The target is a bacterial protein containing a DUF1844 domain. The site is a helical surface where leucines sit among polar and charged side chains, bordered by a proline-rich stretch near the N-terminus and a loop between helices.

Target sequence: MPGGEPNPGEPPPPTFSSLILSLSTQALFTLGEIAESPDAEPQIDLLAGKQLIDLLGVLQEKTSGNLDAGESELMERILYDLRLRFVEIARRSTARPPEN

The binder is a 117-residue nanobody, numbered sequentially along its chain. It starts as: QVQLVESGGGLVQPGGSLRLSCAASRSGIIIDTMGWYRQAPGKERESVASHDVLGSTNYADSVKGRFTISRDNAKNTVYLQMNSLKPEDTAVYYCTTRLSPFIPPSWGQGTQVTVSS

Co-folded model of the target and the binder:
């Protein structure tokens, strides 16, 4: 199959969107929503996942009033989706649902 | 890694149209970039079109004006509308996604598009 993504030379410059998407992806790995490979079993670390979500919340707070419309919408979507997923995962485990 | 399922390929005459679709296996996650690459026999794989989470699109020069990429973020599904198809468009078309800019992409298995009389 394909041998990986073609290398375009330089990576794109980082943006605020790239930062929060990277943190969001890390949270998804930590919550077991995605795996490193198709054969890997998902691992769930609720405490670490909550920490990553809370970190994104801190970023939202610290950047309030300083994001363009696209950045603000993306941040809201990321936090909403991660928080909703976290509550569902916590309900399936023996842990209580965390507060925001 | 997200699993990807392509569909919509096939055989079509020059001037015809096809619509490819590709669904990511996980709904409820935010994917940065979804797009399409193609590879003809004996040629290097090339980018065809891409669509990022903010709505920005990009197209190869060879397909501009003929192909349109769109995506449905709720379903994590990307589409490629291919109009005015030419024999040079014959290739295996691969769906690709990136969860974030620094994560290696996921690739679909490919769907064959053949443009022939």
């Amino acid at each position: 199959m394909p041998g990986g993504e073609p290398n375009p030379g330089e990576p794109p410059p980082p943006t605020f969107s790239s930062l929060i998407l990277s943190l969001s992806t890390q949270a998804l790995f930590t919550l077991g929503e995605i795996a490193e490979s198709p054969d890997a079993e998902p691992q769930i670390d609720l405490l670490a996942g909550k920490q990553l979500i809370d970190l994104l919340g801190v970023l939202q707070e610290k950047t309030s009033g300083n994001l363009d419309a696209g950045e603000s919408e993306l941040m809201e979507r990321i936090l909403y989706d991660l928080r909703l997923r976290f509550v569902e995962i916590a309900r399936r485990s023996t842990a209580r649902p965390p507060e925001n | 890694q997200v699993q990807l399922v392509e569909s919509g390929g096939g055989l079509v005459q020059p001037g015809g149209s096809l619509r490819l679709s590709c669904a990511a296996s996980r709904s409820g996650i935010i994917i940065d970039t979804m797009g399409w690459y193609r590879q003809a026999p004996g040629k290097e794989r090339e980018s065809v079109a891409s669509h990022d989470v903010l709505g920005s699109t990009n197209y190869a020069d060879s397909v501009k004006g003929r192909f349109t990429i769109s995506r449905d973020n709720a379903k994590n599904t990307v589409y490629l509308q291919m109009n005015s198809l030419k024999p040079e468009d014959t290739a295996v078309y691969y769906c690709t996604t990136r969860l974030s800019p620094f994560i290696p992409p996921s690739w679909g298995q490919g769907t064959q598009v053949t443009v022939s009389s």

Every structure and binding change here is a computational prediction, and none has been observed in an experiment. Each step edits the baseline, meaning the best design so far.

Step 1 makes G28N in CDR1, V53G in CDR2 and I103A in CDR3. In silico, these should lower affinity for the target. Neither the starting design nor this variant settles into a reliable binding position, so contacts cannot explain the difference. The starting design remains the baseline.

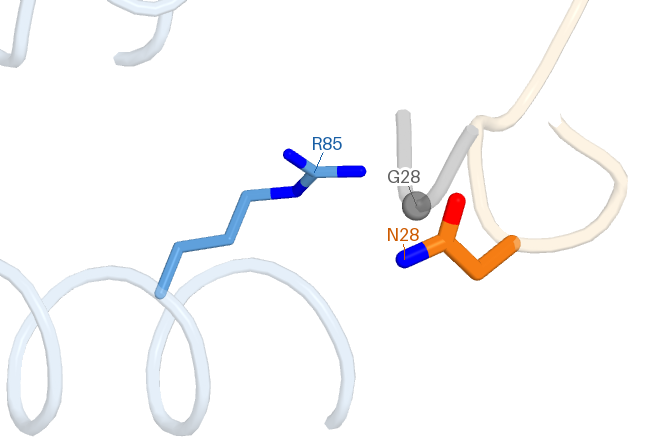
G28N near the target's Arg85, with the old side chain in gray, the new one in orange and target residues in blue. The close-ups each come from a single predicted structure, whose polar contacts are dashed; the description keeps to bonds found in a majority of the models.

Step 2 pairs G28W with D52Q in CDR2. The predicted call is enhanced binding, and both edits enter the baseline. The binder now has a well-defined position, with its Trp28 lying against the target's Leu28, Glu33 and Arg85, while its Gln52 just brushes the target's Pro12 and Ser17. Tryptophan's broad ring can cover both a leucine and the long stem of an arginine, making it a plausible anchor, though this step cannot separate the two edits.

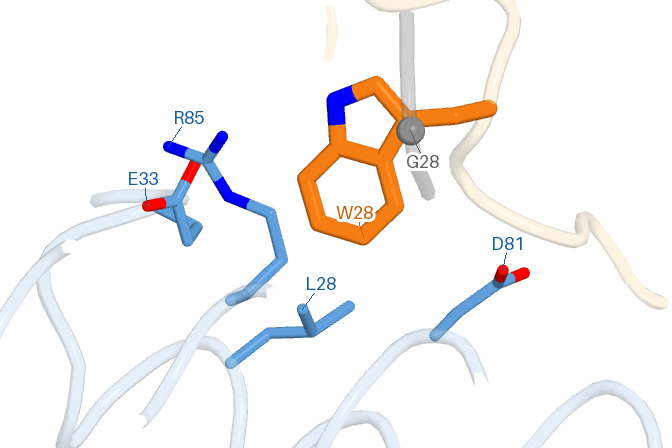
G28W beside the target's Leu28, Glu33, Asp81 and Arg85.

In step 3, introducing R26Y in CDR1 and S100W in CDR3 sharply lowers predicted affinity. In the baseline, the binder's Arg26 forms a salt bridge and a backbone hydrogen bond with the target's Glu33, and its Ser100 nestles against the target's Leu21 and Ser22. The variant has no dependable placement. Lost charge pairing or a bulky ring crowding the helix could be responsible, and the baseline stays.

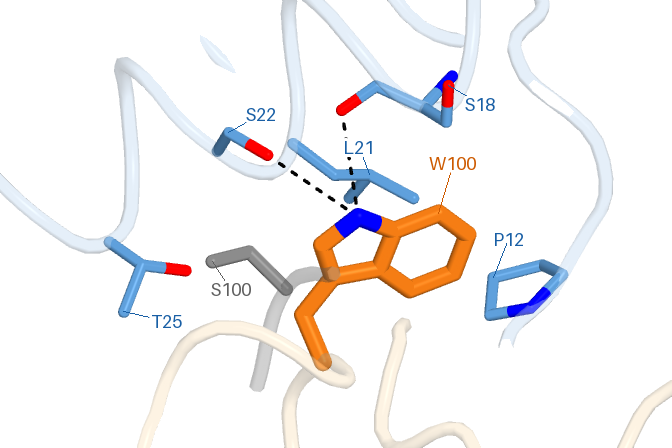
S100W with the target's Ser18, Leu21, Ser22 and Thr25.

Step 4 combines I30V and D32E in CDR1 with I103T. In the model, these should raise affinity, and all three carry forward. The binder's Val30 keeps isoleucine's contacts with the target's Leu21, Leu74 and Arg77. Its Glu32 still rests on Leu21 and, being a carbon longer than aspartate, also reaches a hydrogen bond with the target's Ser18.

The binder's Thr103 touches the target's Thr25 and Phe29 more lightly than isoleucine did, and the backbone of its Ser27 gains a hydrogen bond to Arg77. The new bonds may account for the gain, but no edit can claim it alone.

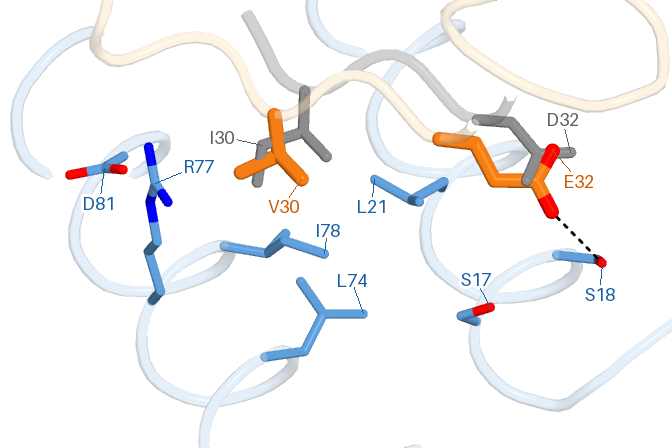
I30V and D32E near the target's Ser18, Leu21, Leu74 and Arg77.

Step 5 looks at I29L in CDR1 and P104E in CDR3. The prediction is reduced binding, so neither is kept. Binder position 29 meets the target's Leu28 with either side chain, and position 104 has no lasting contact before or after. The binder's Leu99 picks up the target's Ile34, but both hydrogen bonds gained in step 4 disappear, which suggests a subtle rearrangement of the loops.

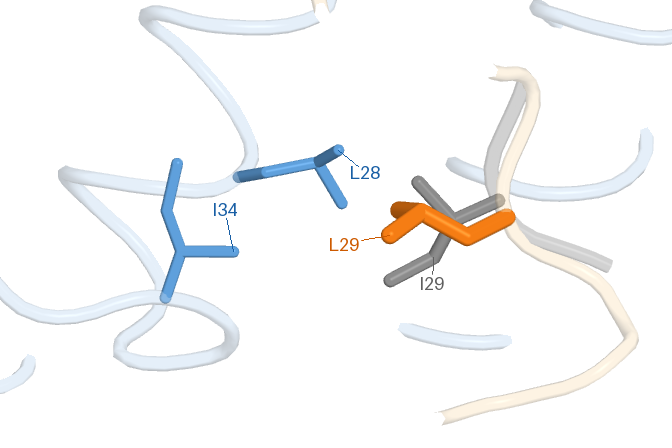
I29L next to the target's Leu28 and Ile34.

In step 6, introducing S27A and, in CDR3, L99A lowers the modelled affinity a great deal. The binder's Ser27 bonded to the target's Arg77 through its backbone, and its Leu99 lay on the target's Thr25. With the alanines, the complex becomes uncertain. Alanine retains the backbone groups but little of leucine's surface, so position 99 is the likelier culprit. Both edits are dropped.

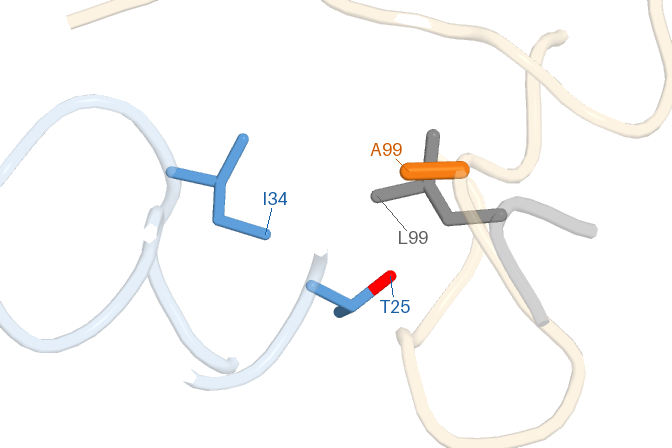
L99A near the target's Thr25 and Ile34.

Step 7 makes L54V in CDR2 and L99N. In silico, affinity should fall steeply. The binder's Leu54 had fitted against the target's Gly70, Glu71 and Leu74, and its Leu99 against Thr25, but the variant finds no convincing position. Valine is shorter than leucine and asparagine is polar, so both patches may lose hydrophobic cover. The baseline holds.

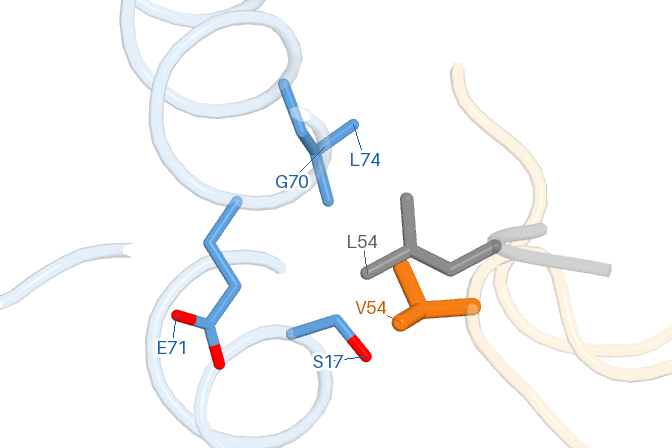
L54V, laid onto the earlier design's pose, with the target's Ser17, Gly70, Glu71 and Leu74.

Step 8 tries R26H, W28H and I29V. The predicted call is weaker binding, and the baseline is unchanged. The binder's His26 still bonds to the backbone of the target's Glu33 but forms no salt bridge. Where its Trp28 covered the target's Leu28, Glu33, Asp81 and Arg85, histidine only grazes Asp81. Its Val29 adds the target's Ile34 to Leu28, while its Ser27 loses the bond to Arg77. The smaller ring at position 28 looks like a substantial part of the cost.

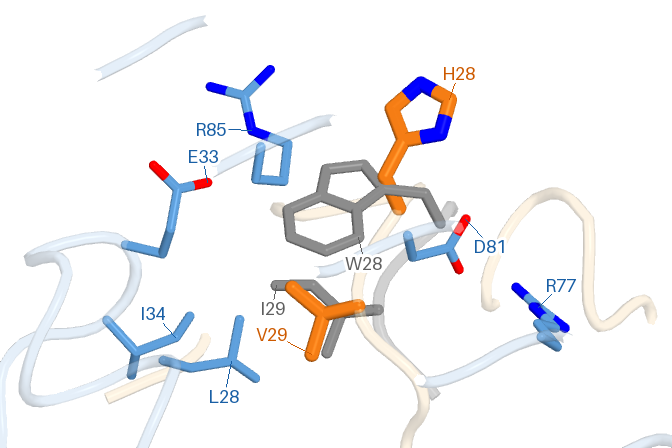
W28H and I29V among the target's Leu28, Glu33, Ile34, Asp81 and Arg85.

In step 9, introducing L54N and T103I greatly lowers predicted affinity, and neither is kept. The binder's Leu54 sat on the target's Gly70, Glu71 and Leu74, and its Thr103 skimmed Thr25 and Phe29; now its position is unresolved. Ile103 was compatible with a well-defined complex in step 2, so suspicion falls on putting a polar amide against Leu74.

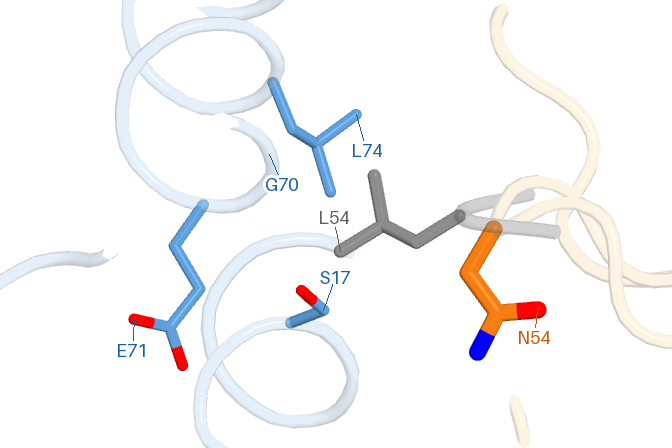
L54N facing the target's Gly70, Glu71 and Leu74.

Step 10 makes R26A and S100Y. By the computation, these should weaken binding severely. As in step 3, the binder gives up Arg26's salt bridge to the target's Glu33 and puts a large ring where Ser100 met the target's Leu21 and Ser22. Again no reliable complex emerges, and again the two causes are entangled. The baseline stays.

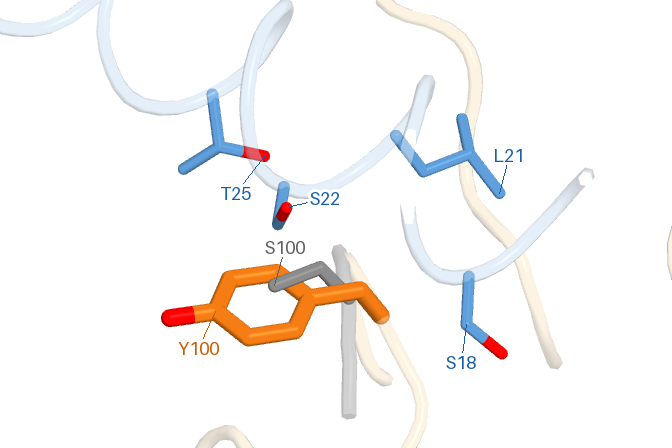
S100Y with the target's Ser18, Leu21, Ser22 and Thr25.

Step 11 looks at S100D alone. The prediction is essentially unchanged binding. The binder's Asp100 keeps serine's contacts with the target's Leu21 and Ser22 and adds a hydrogen bond to Thr25. However, the binder shifts, and its Glu32 loses the bond to the target's Ser18. A small polar side chain seems to fit here, perhaps trading one bond for another. The baseline keeps serine.

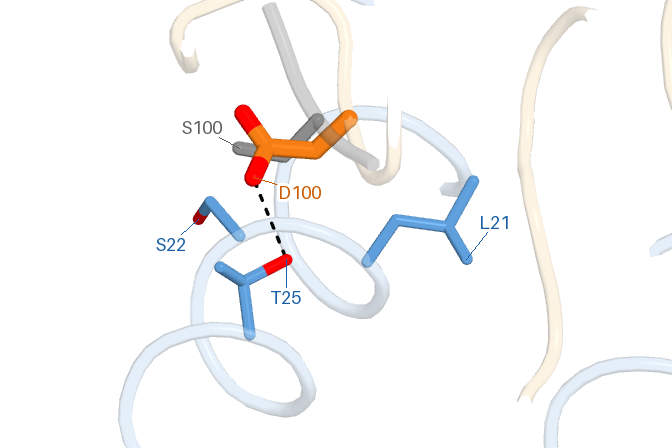
S100D beside the target's Leu21, Ser22 and Thr25.

In step 12, introducing R26Y and, in CDR3, P101L raises predicted affinity, and the pair joins the baseline. The binder's Tyr26 has no persistent contact, so the salt bridge to the target's Glu33 is gone. Its Leu101 reaches the target's Pro14 as well as Ser18, which proline already touched.

Elsewhere, the binder's Val30, Val53 and Leu99 gain contact with the target's Ile78, Leu21 and Phe29 respectively, while its Ser27 loses the Arg77 bond and its Trp28 leaves Glu33. Added hydrophobic packing plausibly outweighs the losses. The salt bridge appears dispensable, which points toward the rings at position 100 as the trouble in steps 3 and 10.

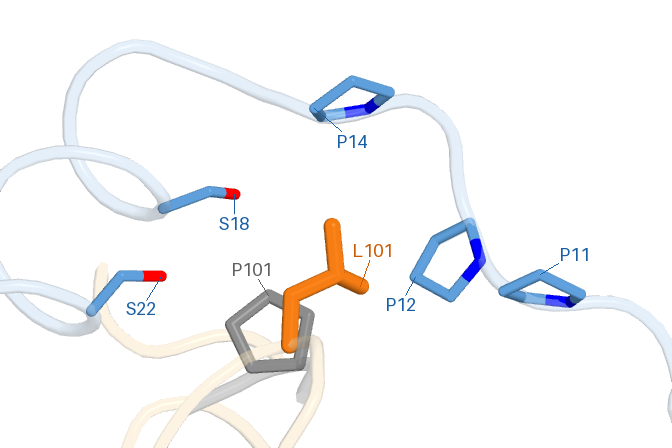
P101L near the target's Pro12, Pro14 and Ser18.

Step 13 pairs L54V with S100G. In silico, these should cut affinity drastically. In the baseline, the binder's Leu54 touches the target's Ser17, Gly70, Glu71 and Leu74, and its Ser100 touches Leu21. The variant cannot be placed with confidence, echoing the valine in step 7, although glycine may also loosen CDR3. Neither edit carries forward.

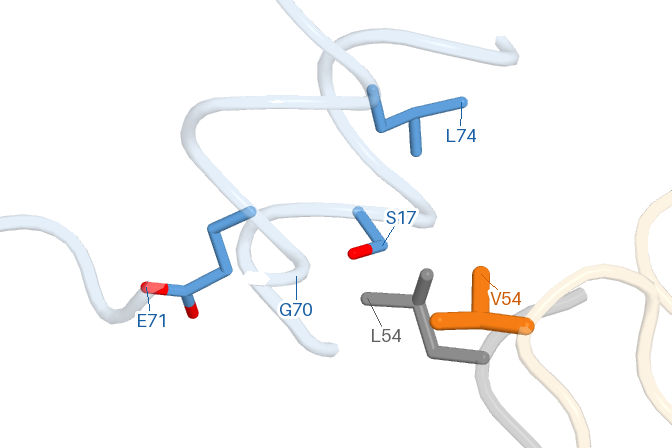
L54V with the target's Ser17, Gly70, Glu71 and Leu74.

Step 14 tests W28Q by itself. The predicted call is reduced binding, so tryptophan stays. The binder's Trp28 lay on the target's Leu28 and Arg85, with a backbone hydrogen bond to Arg77; glutamine offers just a backbone bond to Arg85. The binder's Ile29 gains contact with the target's Leu28, but its Leu99 loses Phe29. This isolated edit supports the idea that the ring's broad surface matters.

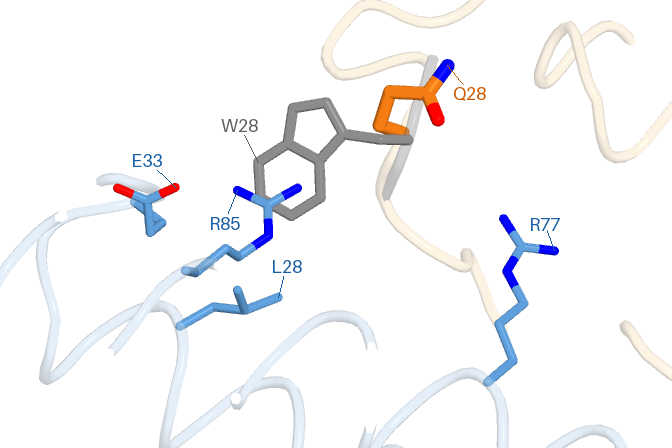
W28Q beside the target's Leu28, Arg77 and Arg85.

In step 15, introducing L54K alone lowers the computed affinity by a wide margin. The binder's Lys54 holds on to the target's Ser17 but abandons Gly70, Glu71 and Leu74, and it forms no salt bridge with that glutamate. The binder's Val30 picks up Leu74, evidently without making up the loss. This patch seems to favor leucine's nonpolar shape over a complementary charge, and the baseline keeps it.

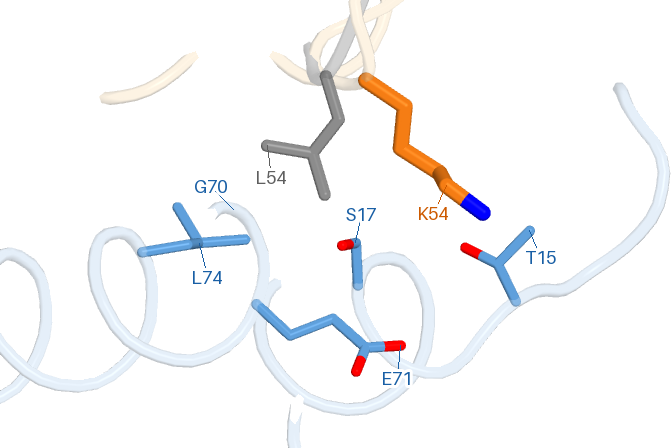
L54K near the target's Ser17, Gly70, Glu71 and Leu74.

Step 16 makes I31V in CDR1. In the model, it should raise affinity, and it enters the baseline. Either side chain only grazes the target's Leu21, so direct contact does not explain the gain. The binder's Trp28, Ile29 and Val30 gain packing on the target's Asp81, Leu28 and Leu74 respectively. Meanwhile its Val53 and Ser100 lose Leu21, and its Leu54 loses Ser17. Removing a methyl group may let CDR1 settle better against the helices.

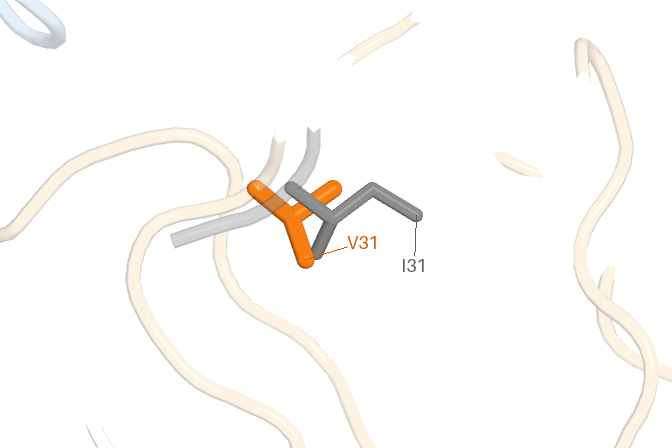
I31V, with no target residue close enough to be drawn.

Step 17 looks at V30E with Y59F in CDR2. The prediction is much weaker binding, and both are discarded. The binder's Val30 nestled among the target's Leu21, Leu74, Arg77 and Ile78. Glutamate keeps Leu74 and forms a salt bridge with Arg77, but leaves Leu21 and Ile78. Binder position 59 loses its faint touch on the target's Pro8.

Some packing appears elsewhere, but the binder's Trp28, Ile29 and Gln52 lose their links to the target's Arg85, Ile34 and Pro13 respectively. A charge in this largely hydrophobic spot probably costs more than the salt bridge returns.

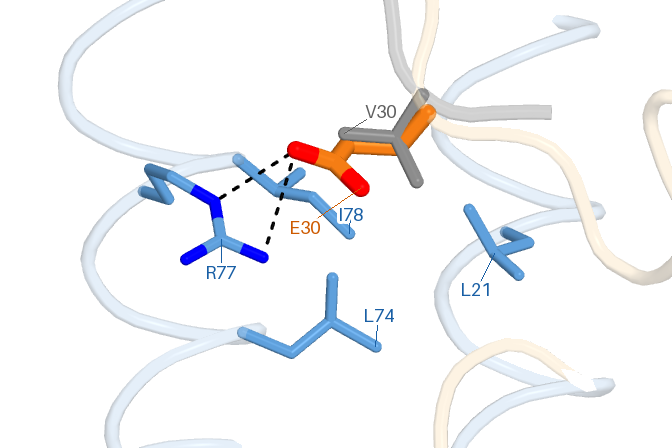
V30E among the target's Leu21, Leu74, Arg77 and Ile78.

In step 18, introducing L54G, S100G and L101F lowers predicted affinity heavily, so the baseline stands. The binder's Gly54 leaves the patch around the target's Leu74 and merely skims Thr15 and Ser17. Its Gly100 swaps packing on the target's Ser22 for light touches on Leu21 and Thr25, and its Phe101 keeps the target's Pro14 and Ser18 but misses Pro12. CDR1 also sheds contacts. Given step 15, losing Leu54 could explain much of this, so the other two edits are hard to judge.

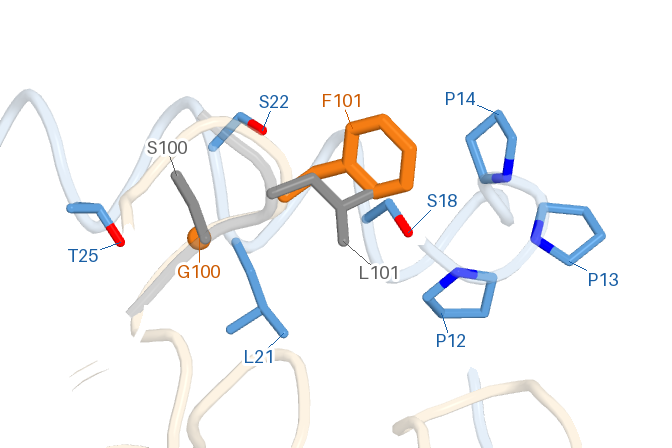
L101F and S100G near the target's Pro12, Pro14, Ser18, Leu21 and Ser22.

Step 19 makes W28G, V30I and L101P, each a return to the starting residue. In silico, affinity should drop a long way, and none is kept. The binder's Gly28 only brushes the target's Asp81 and Arg85, losing tryptophan's packing and the backbone bond to Arg77. Its Ile30 misses the target's Ile78, and its Pro101 keeps Ser18 without reaching Pro12 or Pro14. The binder's Ser27 gains a backbone bond to Arg85, but its Gln52 and Leu99 lose their hydrogen bonds. The combined loss of surface is the likely cause.

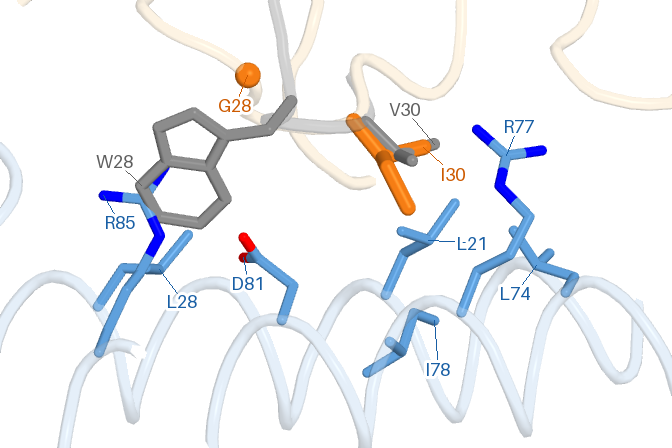
V30I and W28G with the target's Leu21, Leu28, Leu74, Ile78, Asp81 and Arg85.

The best design overall is the baseline from step 16, carrying R26Y, G28W, I30V, I31V, D32E, D52Q, P101L and I103T. It is predicted to bind far better than the start, with a confidently modelled interface.

Final sequence: QVQLVESGGGLVQPGGSLRLSCAASYSWIVVETMGWYRQAPGKERESVASHQVLGSTNYADSVKGRFTISRDNAKNTVYLQMNSLKPEDTAVYYCTTRLSLFTPPSWGQGTQVTVSS

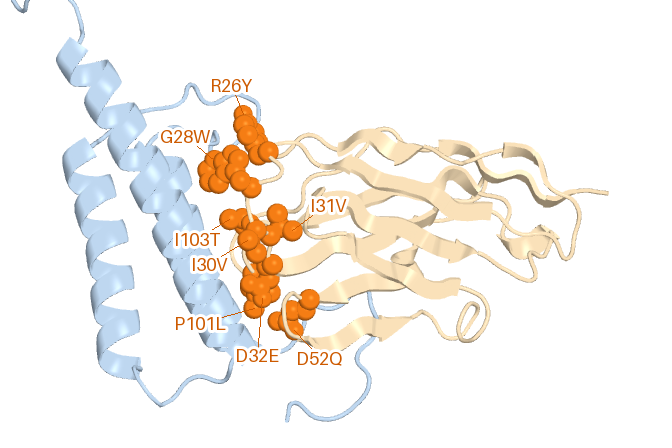
The whole final complex, with the target in pale blue, the binder in pale orange and the side chains that differ from the start as orange spheres.

The predictions favor a binder that covers this target's nonpolar patches with well-fitting side chains. Single edits give the clearest support to leucine at binder position 54, against the target's Gly70, Glu71 and Leu74, and to tryptophan at 28, across the target's Leu28, Asp81 and Arg85. They also favor valine over isoleucine at 31, probably for the way it seats CDR1.

Grouped edits suggest a compact hydrophobic residue at binder position 30, among the target's Leu21, Leu74, Arg77 and Ile78. They also point to leucine at 99, on the target's Thr25, Phe29 and Ile34, and at 101, on its Pro12, Pro14 and Ser18. Position 100 appears to suit a small polar residue. Around this core, the binder's Glu32 hydrogen bonds to the target's Ser18, while its Ser47, Ser50 and Gln52 bond to the backbone of the proline-rich stretch.

The choices to avoid, according to the predictions, are shorter or polar replacements for the binder's Leu54 and Leu99, smaller side chains at 28, and probably large rings or glycine at 100. Nor do they favor trading packing for charge: a salt bridge to the target's Arg77 comes with much weaker modelled binding, and the best design does without the one to Glu33.